# Editing a nanobody against protocatechuate 3,4-dioxygenase subunit alpha

The site on this target, the alpha subunit of protocatechuate 3,4-dioxygenase from Pseudomonadota, poses a problem of mixed chemistry. Its strands set hydrophobic side chains beside both acids and lysines, so a binder has to cover greasy surface while accommodating charges of either sign. Every structure and effect reported here is computed, not measured.

Target sequence: MKIDKKGFNLKNSKNILDETPFQTAGPFLHIGCMPNKIKINNLYKNDLGEVPFKNKNEIEMIIIEGSVFDGNGIALDDVMLETWQCDEKGQFFEDNGFARFIPDKLTKQFKLFTVKPGQVENLDGKNQSPHICLLISSRGLNMTLNTRIYFEGDDLINDPILSMVKNNKGNIDSLVAKKIKKNVYVFDVFLQGDKETVFFDI

Starting nanobody: QVQLQESGGGLVQPGGSLRLSCAASGSISSFSLMGWYRQPPGKQREWVATIFITGSTLYADSVKGRFAISRDNAKNTVYLQMNDLKPEDTAVYYCNAYINRKDSWGQGTQVTVSS

Here is the predicted structure of the unmutated complex.
């Protein structure tokens, strides 16, 4: 069940707001992202992806791996992922904390190398748990999907966004990256089906 | 299938130094991370140090400032320089590599710190 947001639904495009183009100002939007770059065939890479906050040797680095699955459980390689996050101290920077990457064409897995974000100051006087904002785009969807990555092992009870998801009977577990070893998390995105990831309206 | 072979262990006096090597059967420039773990006598295996594909490093508190992890992509080798060794550092040291959701482990090399 989707909370405050429509999930992946190609038939119901009227409920999806247009994206703000190149001059977006919020921490949850991709500053400097240009839609025309998505159409270039050479945007898809079998690479590590972008690394926000690199050269931080005294800070815990993490790897987030995953796949984006369609409603039939097929891993997709024609999606682009964009992330935005604060640093390890919970601070946002206009010129840092952004990553853009695509799944590997052979394995269909994406990888993000980053720092574990810190706790973020509350919207309503309650702190947000560590999280990464995630946008998923695809030519096949003709839309952008907005979600979040939270982390297994963090205190999630008082997060105001997760409380909203819980109150609307959404699947909180779909937003929690699973820790599989020290510094490695797995976050799979399910566009449809019983395991469908919670998505938010823009 | 990734194969890892540790070398460089041995007997050393307290305060001494050793350099461990871990040779890999494949290009280490493609591994998401490599690292060292150790298993002291009668204890569980514990994490020591990690080097990420980005070049970033991370150390356990017990070895920070004394140990340094590094890599040489041309030789497909990761190193652990161990300085100011203490009897508590006595353990079998294991090399680890992580790629595509799979861990690979070496056979281990014994380090003994004793006078």
């Amino acid at each position: 069940m989707k909370i405050d947001k429509k999930g992946f639904n190609l038939k119901n495009s009227k409920n999806i707001l247009d994206e703000t183009p190149f001059q977006t100002a919020g921490p949850f939007l991709h500053i400097g992202c240009m839609p025309n770059k998505i159409k270039i065939n050479n945007l898809y890479k079998n690479d590590l992806g972008e690394v926000p906050f690199k050269n931080k040797n005294e800070i815990e680095m993490i790897i987030i791996e995953g796949s984006v699955f369609d409603g039939n459980g097929i891993a997709l390689d024609d999606v682009m992922l964009e992330t935005w996050q604060c640093d390890e101290k919970g601070q946002f920077f206009e010129d840092n904390g952004f990553a853009r990457f695509i799944p590997d064409k052979l394995t269909k897995q994406f990888k993000l190398f980053t720092v574990k974000p810190g706790q973020v100051e509350n919207l309503d006087g309650k702190n947000q748990s560590p999280h990464i904002c995630l946008l998923i785009s695809s030519r096949g969807l003709n839309m952008t999907l907005n979600t979040r990555i939270y982390f297994e092992g963090d205190d999630l009870i008082n997060d105001p966004i997760l409380s909203m998801v819980k109150n609307n009977k959404g699947n909180i577990d779909s937003l929690v990256a699973k820790k599989i070893k020290k510094n490695v998390y797995v976050f799979d995105v399910f566009l449809q089906g019983d395991k469908e990831t919670v998505f938010f309206d823009i | 299938q990734v194969q890892l072979q540790e070398s460089g262990g041995g007997l050393v006096q307290p305060g001494g130094s050793l350099r461990l090597s871990c040779a890999a059967s494949g290009s280490i420039s493609s591994f998401s991370l490599m690292g060292w773990y150790r298993q002291p006598p009668g204890k569980q295996r514990e994490w020591v140090a990690t080097i990420f594909i980005t070049g970033s490093t991370l150390y356990a508190d017990s070895v920070k400032g004394r140990f340094a992890i590094s890599r040489d992509n041309a030789k497909n080798t990761v190193y652990l320089q161990m300085n100011d060794l203490k009897p508590e550092d006595t353990a079998v040291y294991y090399c680890n590599a992580y790629i595509n959701r799979k861990d690979s482990w070496g056979q281990g090399t014994q380090v003994t710190v004793s006078s």

Numbering is sequential along each chain, with no antibody scheme. All edits are to the binder, and each trial is compared with the baseline, the best design so far.

## Trial 1: S32E and D103Y

Relative to the baseline, S32E in CDR1 with D103Y in CDR3 is predicted to bind far worse. In the baseline, binder S32 hydrogen-bonds to target K111 and rests on F113, while binder D103 forms a salt bridge with target K181. The variant has no reliable pose. Tyrosine gives up the bridging charge and glutamate lengthens a small side chain, but the trial cannot separate these effects. Both edits are dropped.

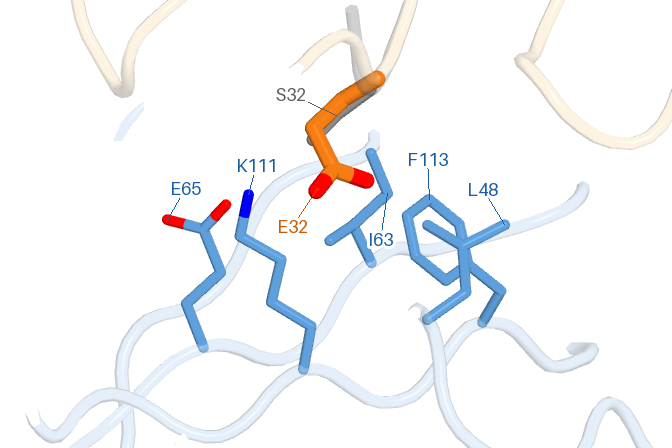
S32E laid onto the earlier pose near target E65, K111 and F113, with the old side chain gray, the new one orange and target residues blue. Each close-up shows one of several predicted models, with close polar atoms joined by dashes; the description keeps to bonds found in a majority of the models.

## Trial 2: L58V and R101V

The predicted effect of L58V in CDR2 with R101V in CDR3 is negative. Binder L58 only grazes target I59, E60, K182 and N183, whereas binder R101 lies against target Q109 and pairs with D188. No dependable placement emerges. Losing that salt bridge is a plausible cause, though L58V may contribute. Neither edit is kept.

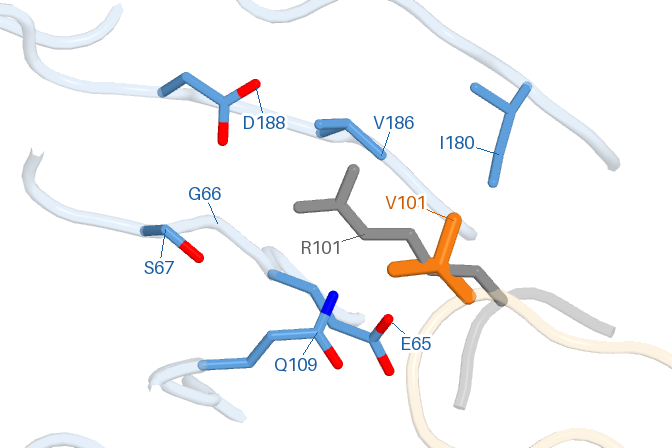
R101V near target E65, Q109, V186 and D188.

## Trial 3: S32A

As far as binding the target goes, S32A is predicted to be detrimental. Alanine lacks the hydroxyl through which this CDR1 serine bonds to target K111. The binder's position becomes uncertain, but so small a change suggests that the polar contact matters. Serine stays.

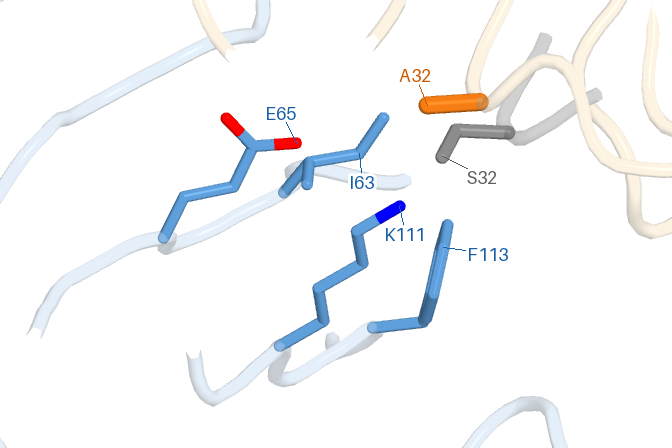
S32A near target I63, E65, K111 and F113.

## Trial 4: Y98N

The Y98N variant shows much poorer predicted binding. Binder Y98, in CDR3, hydrogen-bonds to target E65 and lies across E65, I180, K181 and V184. Asparagine can also donate a hydrogen bond, but is probably too short to reach the acid or cover that surface. With no trustworthy pose, this remains an inference. The edit is dropped.

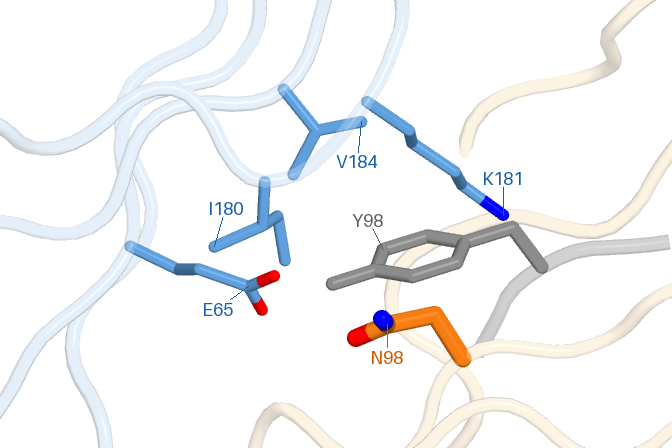
Y98N near target E65, I180, K181 and V184.

## Trial 5: F52I

In the F52I variant, the modelled bond with the target is about as strong as in the baseline. Binder F52, in CDR2, sits against target M61, I63 and N183. Isoleucine keeps the first two and trades N183 for F113. Binder S56 gains contact with target M61, while binder S32, R101 and D103 lose packing against target F113, Q109 and K181, respectively. An aliphatic side chain seems able to replace the ring, but offers no advantage, so F52 stays.

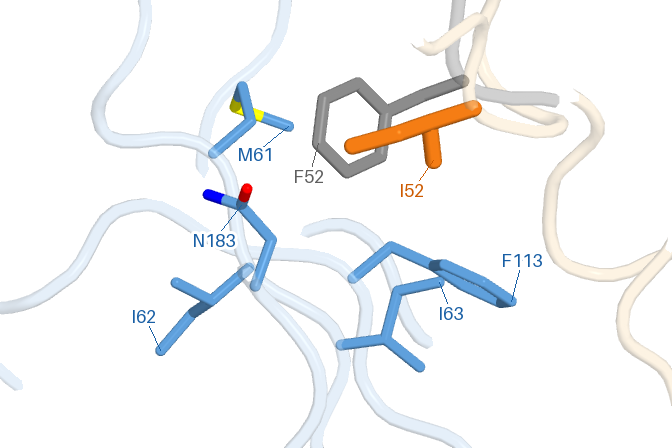
F52I near target M61, I63, F113 and N183.

## Trial 6: R101A

Relative to the baseline, R101A is predicted to bind worse. Alanine can neither extend from CDR3 to target Q109 nor form a salt bridge with D188, and the complex has no well-defined arrangement. This single edit suggests that the arginine contributes, without separating its length from its charge. R101 stays.

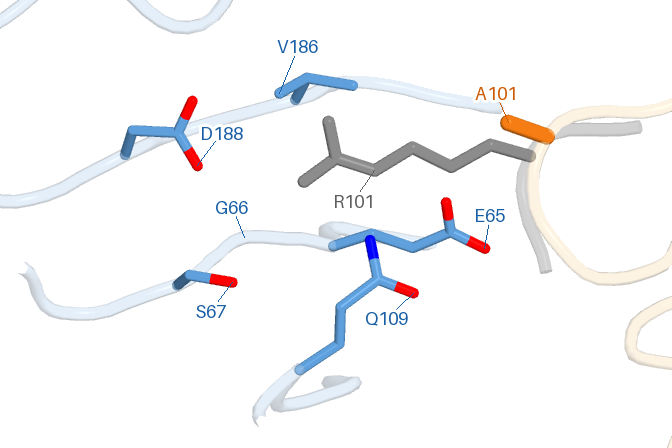
R101A near target E65, Q109, V186 and D188.

## Trial 7: I53Q

The computed effect of I53Q on binding is strongly positive. Binder I53, in CDR2, offers only packing against target F113. Glutamine retains this and adds a hydrogen bond to target K111. The backbone of binder S30 also bonds to that lysine, and binder S32 gains a hydrogen bond to target E65. Packing is lost between binder S32 and target F113, and between binder R101 and target Q109. Glutamine likely suits this boundary between ring and charge because it has a nonpolar stem and a polar tip. I53Q enters the baseline.

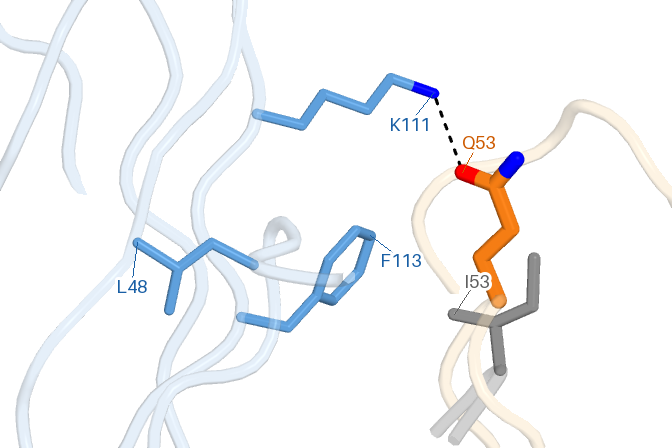
I53Q near target L48, K111 and F113.

## Trial 8: L33F

For binding the target, L33F is expected to be highly detrimental. Binder L33, in CDR1, nestles against target I63. Phenylalanine is also hydrophobic, but its larger, rigid ring may not fit there. No credible pose is available to confirm a clash. Leucine stays.

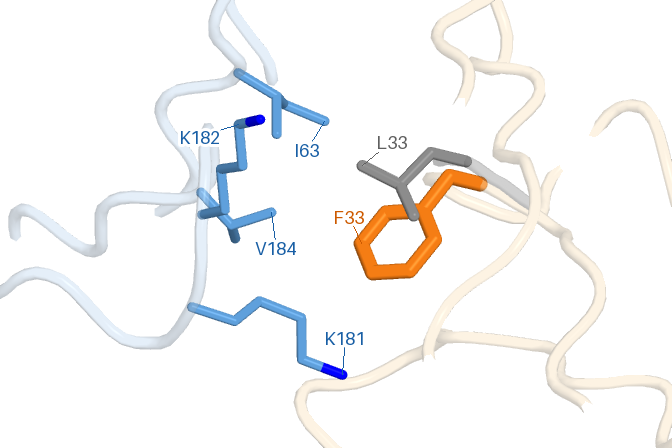
L33F near target I63, K181, K182 and V184.

## Trial 9: F52Q and N96D

The variant with F52Q in CDR2 and N96D in CDR3 shows poorer predicted binding. Binder Q52 still touches target I63, but exchanges the ring's packing on M61 and N183 for a hydrogen bond to the M61 backbone. At binder position 96, a hydrogen bond to target K181 becomes a salt bridge. These polar gains may not repay the lost hydrophobic cover or the cost of stripping water from a charge. Neither edit can be blamed alone, and both are dropped.

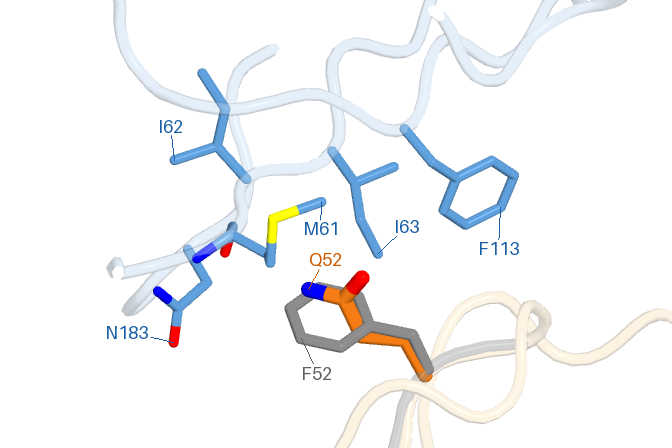
F52Q near target M61, I63, F113 and N183.

## Trial 10: Y98R

In the Y98R variant, the predicted bond with the target is stronger than in the baseline. Arginine replaces the tyrosine's hydrogen bond to target E65 with a salt bridge, lying along E65 and V184 while leaving I180 and K181. Binder F52 adds contact with target I62, and binder R101 with target E65 and Q109. Binder S32 loses its bond to target K111, and binder L33 leaves target I63. Together with Y98N, this suggests that the position needs reach and benefits from positive charge. Y98R joins I53Q in the baseline.

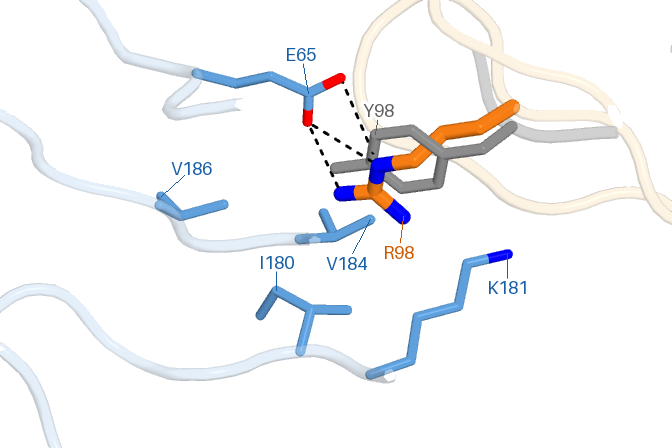
Y98R near target E65, I180, K181 and V184.

## Trial 11: L58N

Relative to the baseline, L58N is expected to bind much worse. Binder L58, in CDR2, now leans on target M61. Asparagine is similar in size but polar, so it may serve that contact less well in this setting. The variant's placement is too uncertain to show what the amide does. The baseline is unchanged.

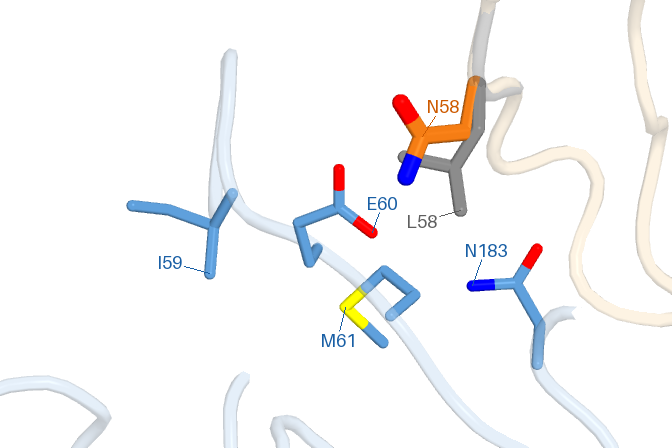
L58N laid onto the earlier pose near target I59, E60, M61 and N183.

## Trial 12: F52Y

The predicted effect of F52Y on binding is strongly negative. By now binder F52 is surrounded by target M61, I62, I63 and F113. Tyrosine adds just a hydroxyl, which could crowd this hydrophobic patch or be buried without a partner. No settled pose distinguishes these possibilities. F52 stays.

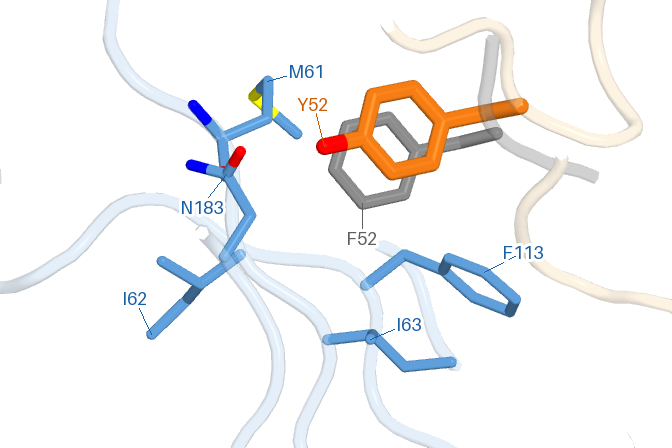
F52Y laid onto the earlier pose near target M61, I62, I63 and F113.

## Trial 13: R101M

As far as binding goes, R101M is computed to be very detrimental. Binder R101 runs along target E65 and Q109 and pairs with D188. Methionine keeps much of the length but none of the charge, and the binder cannot be placed reliably. Taken with R101A, this points to the charged tip as the important feature. The edit is dropped.

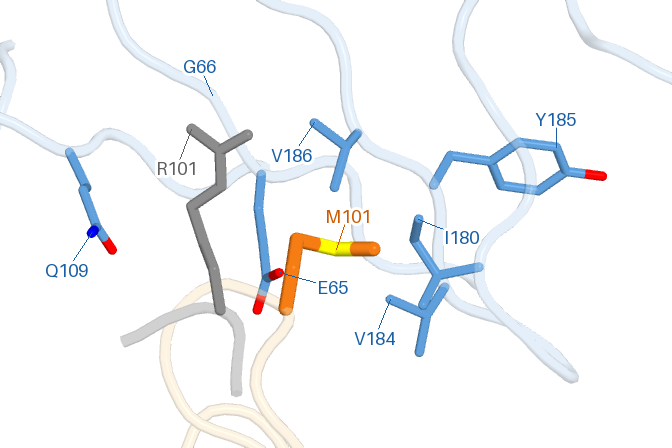
R101M laid onto the earlier pose near target E65, Q109, I180 and V186.

## Trial 14: S32D and L58N

The variant with S32D in CDR1 and L58N in CDR2 shows better predicted binding. Binder D32 gives up serine's hydrogen bond to target E65 for a salt bridge with K111 and packing on I63 and K111, despite sitting close to the like charge of E65. Binder N58 keeps the contact with target M61 and adds hydrogen bonds to its backbone and to N183.

Elsewhere, binder T50 gains a hydrogen bond to target N183, and binder N100 to target K111. Binder S30 and Q53 release that lysine, and binder F52 leaves target I63.

L58N alone fares much worse on this same baseline, so S32D changes its prospects, perhaps by shifting the binder until the amide finds partners. S32D is untested alone. Both edits enter the baseline.

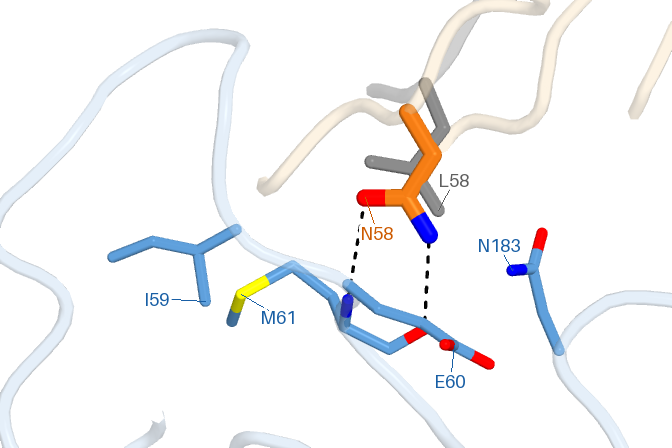
L58N near target I59, E60, M61 and N183.

## Trial 15: N58Y

In the N58Y variant, the modelled bond with the target is far weaker than in the baseline. The compact amide of binder N58 bonds to both the target M61 backbone and N183. A bulky ring with a distant hydroxyl is unlikely to reproduce that geometry, though no convincing pose emerges to show this. N58 stays.

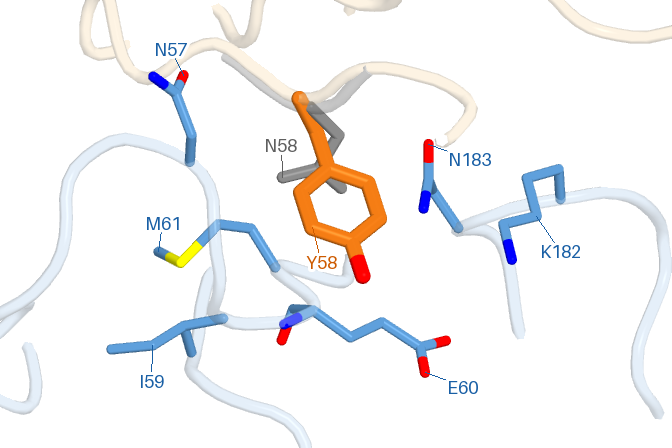
N58Y laid onto the earlier pose near target E60, M61, K182 and N183.

## The resulting design

The best design comes from trial 14 and carries S32D, I53Q, L58N and Y98R. It has a confidently modelled interface and is predicted to bind far better than the starting nanobody.

Final sequence: QVQLQESGGGLVQPGGSLRLSCAASGSISSFDLMGWYRQPPGKQREWVATIFQTGSTNYADSVKGRFAISRDNAKNTVYLQMNDLKPEDTAVYYCNARINRKDSWGQGTQVTVSS

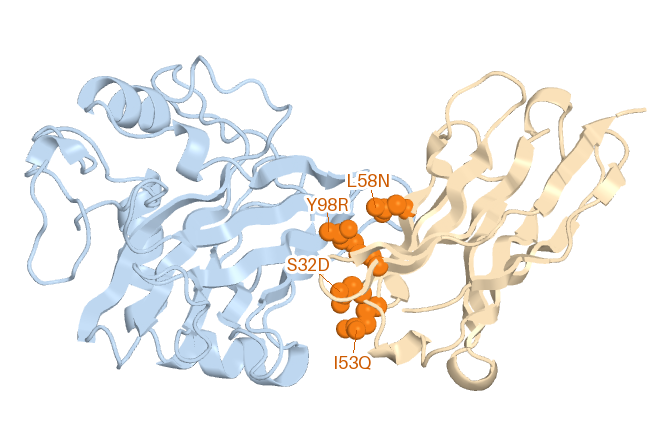
The whole final complex, with the target pale blue, the binder pale orange and side chains that differ from the start as orange spheres.

## What this target wants from a binder

The predictions favor long, positive side chains in CDR3, with binder R98 facing target E65 and binder R101 facing target D188. They also favor polar partners for the lysines. Binder D32 and N100 engage target K111, while binder N96 and D103 engage target K181, although of these positions only 32 is tested by a single edit.

At binder position 52, the patch around target M61 and F113 suits a nonpolar side chain: phenylalanine, or isoleucine in the starting background. Glutamine is favored at binder position 53, beside target F113, even though its bond to K111 does not persist. Asparagine at binder position 58 links the target M61 backbone and N183, but is favored only together with D32.

The predictions argue against neutralizing binder R101, putting asparagine at 98 or alanine at 32, adding a hydroxyl to F52, or introducing aromatic bulk at 33 or 58.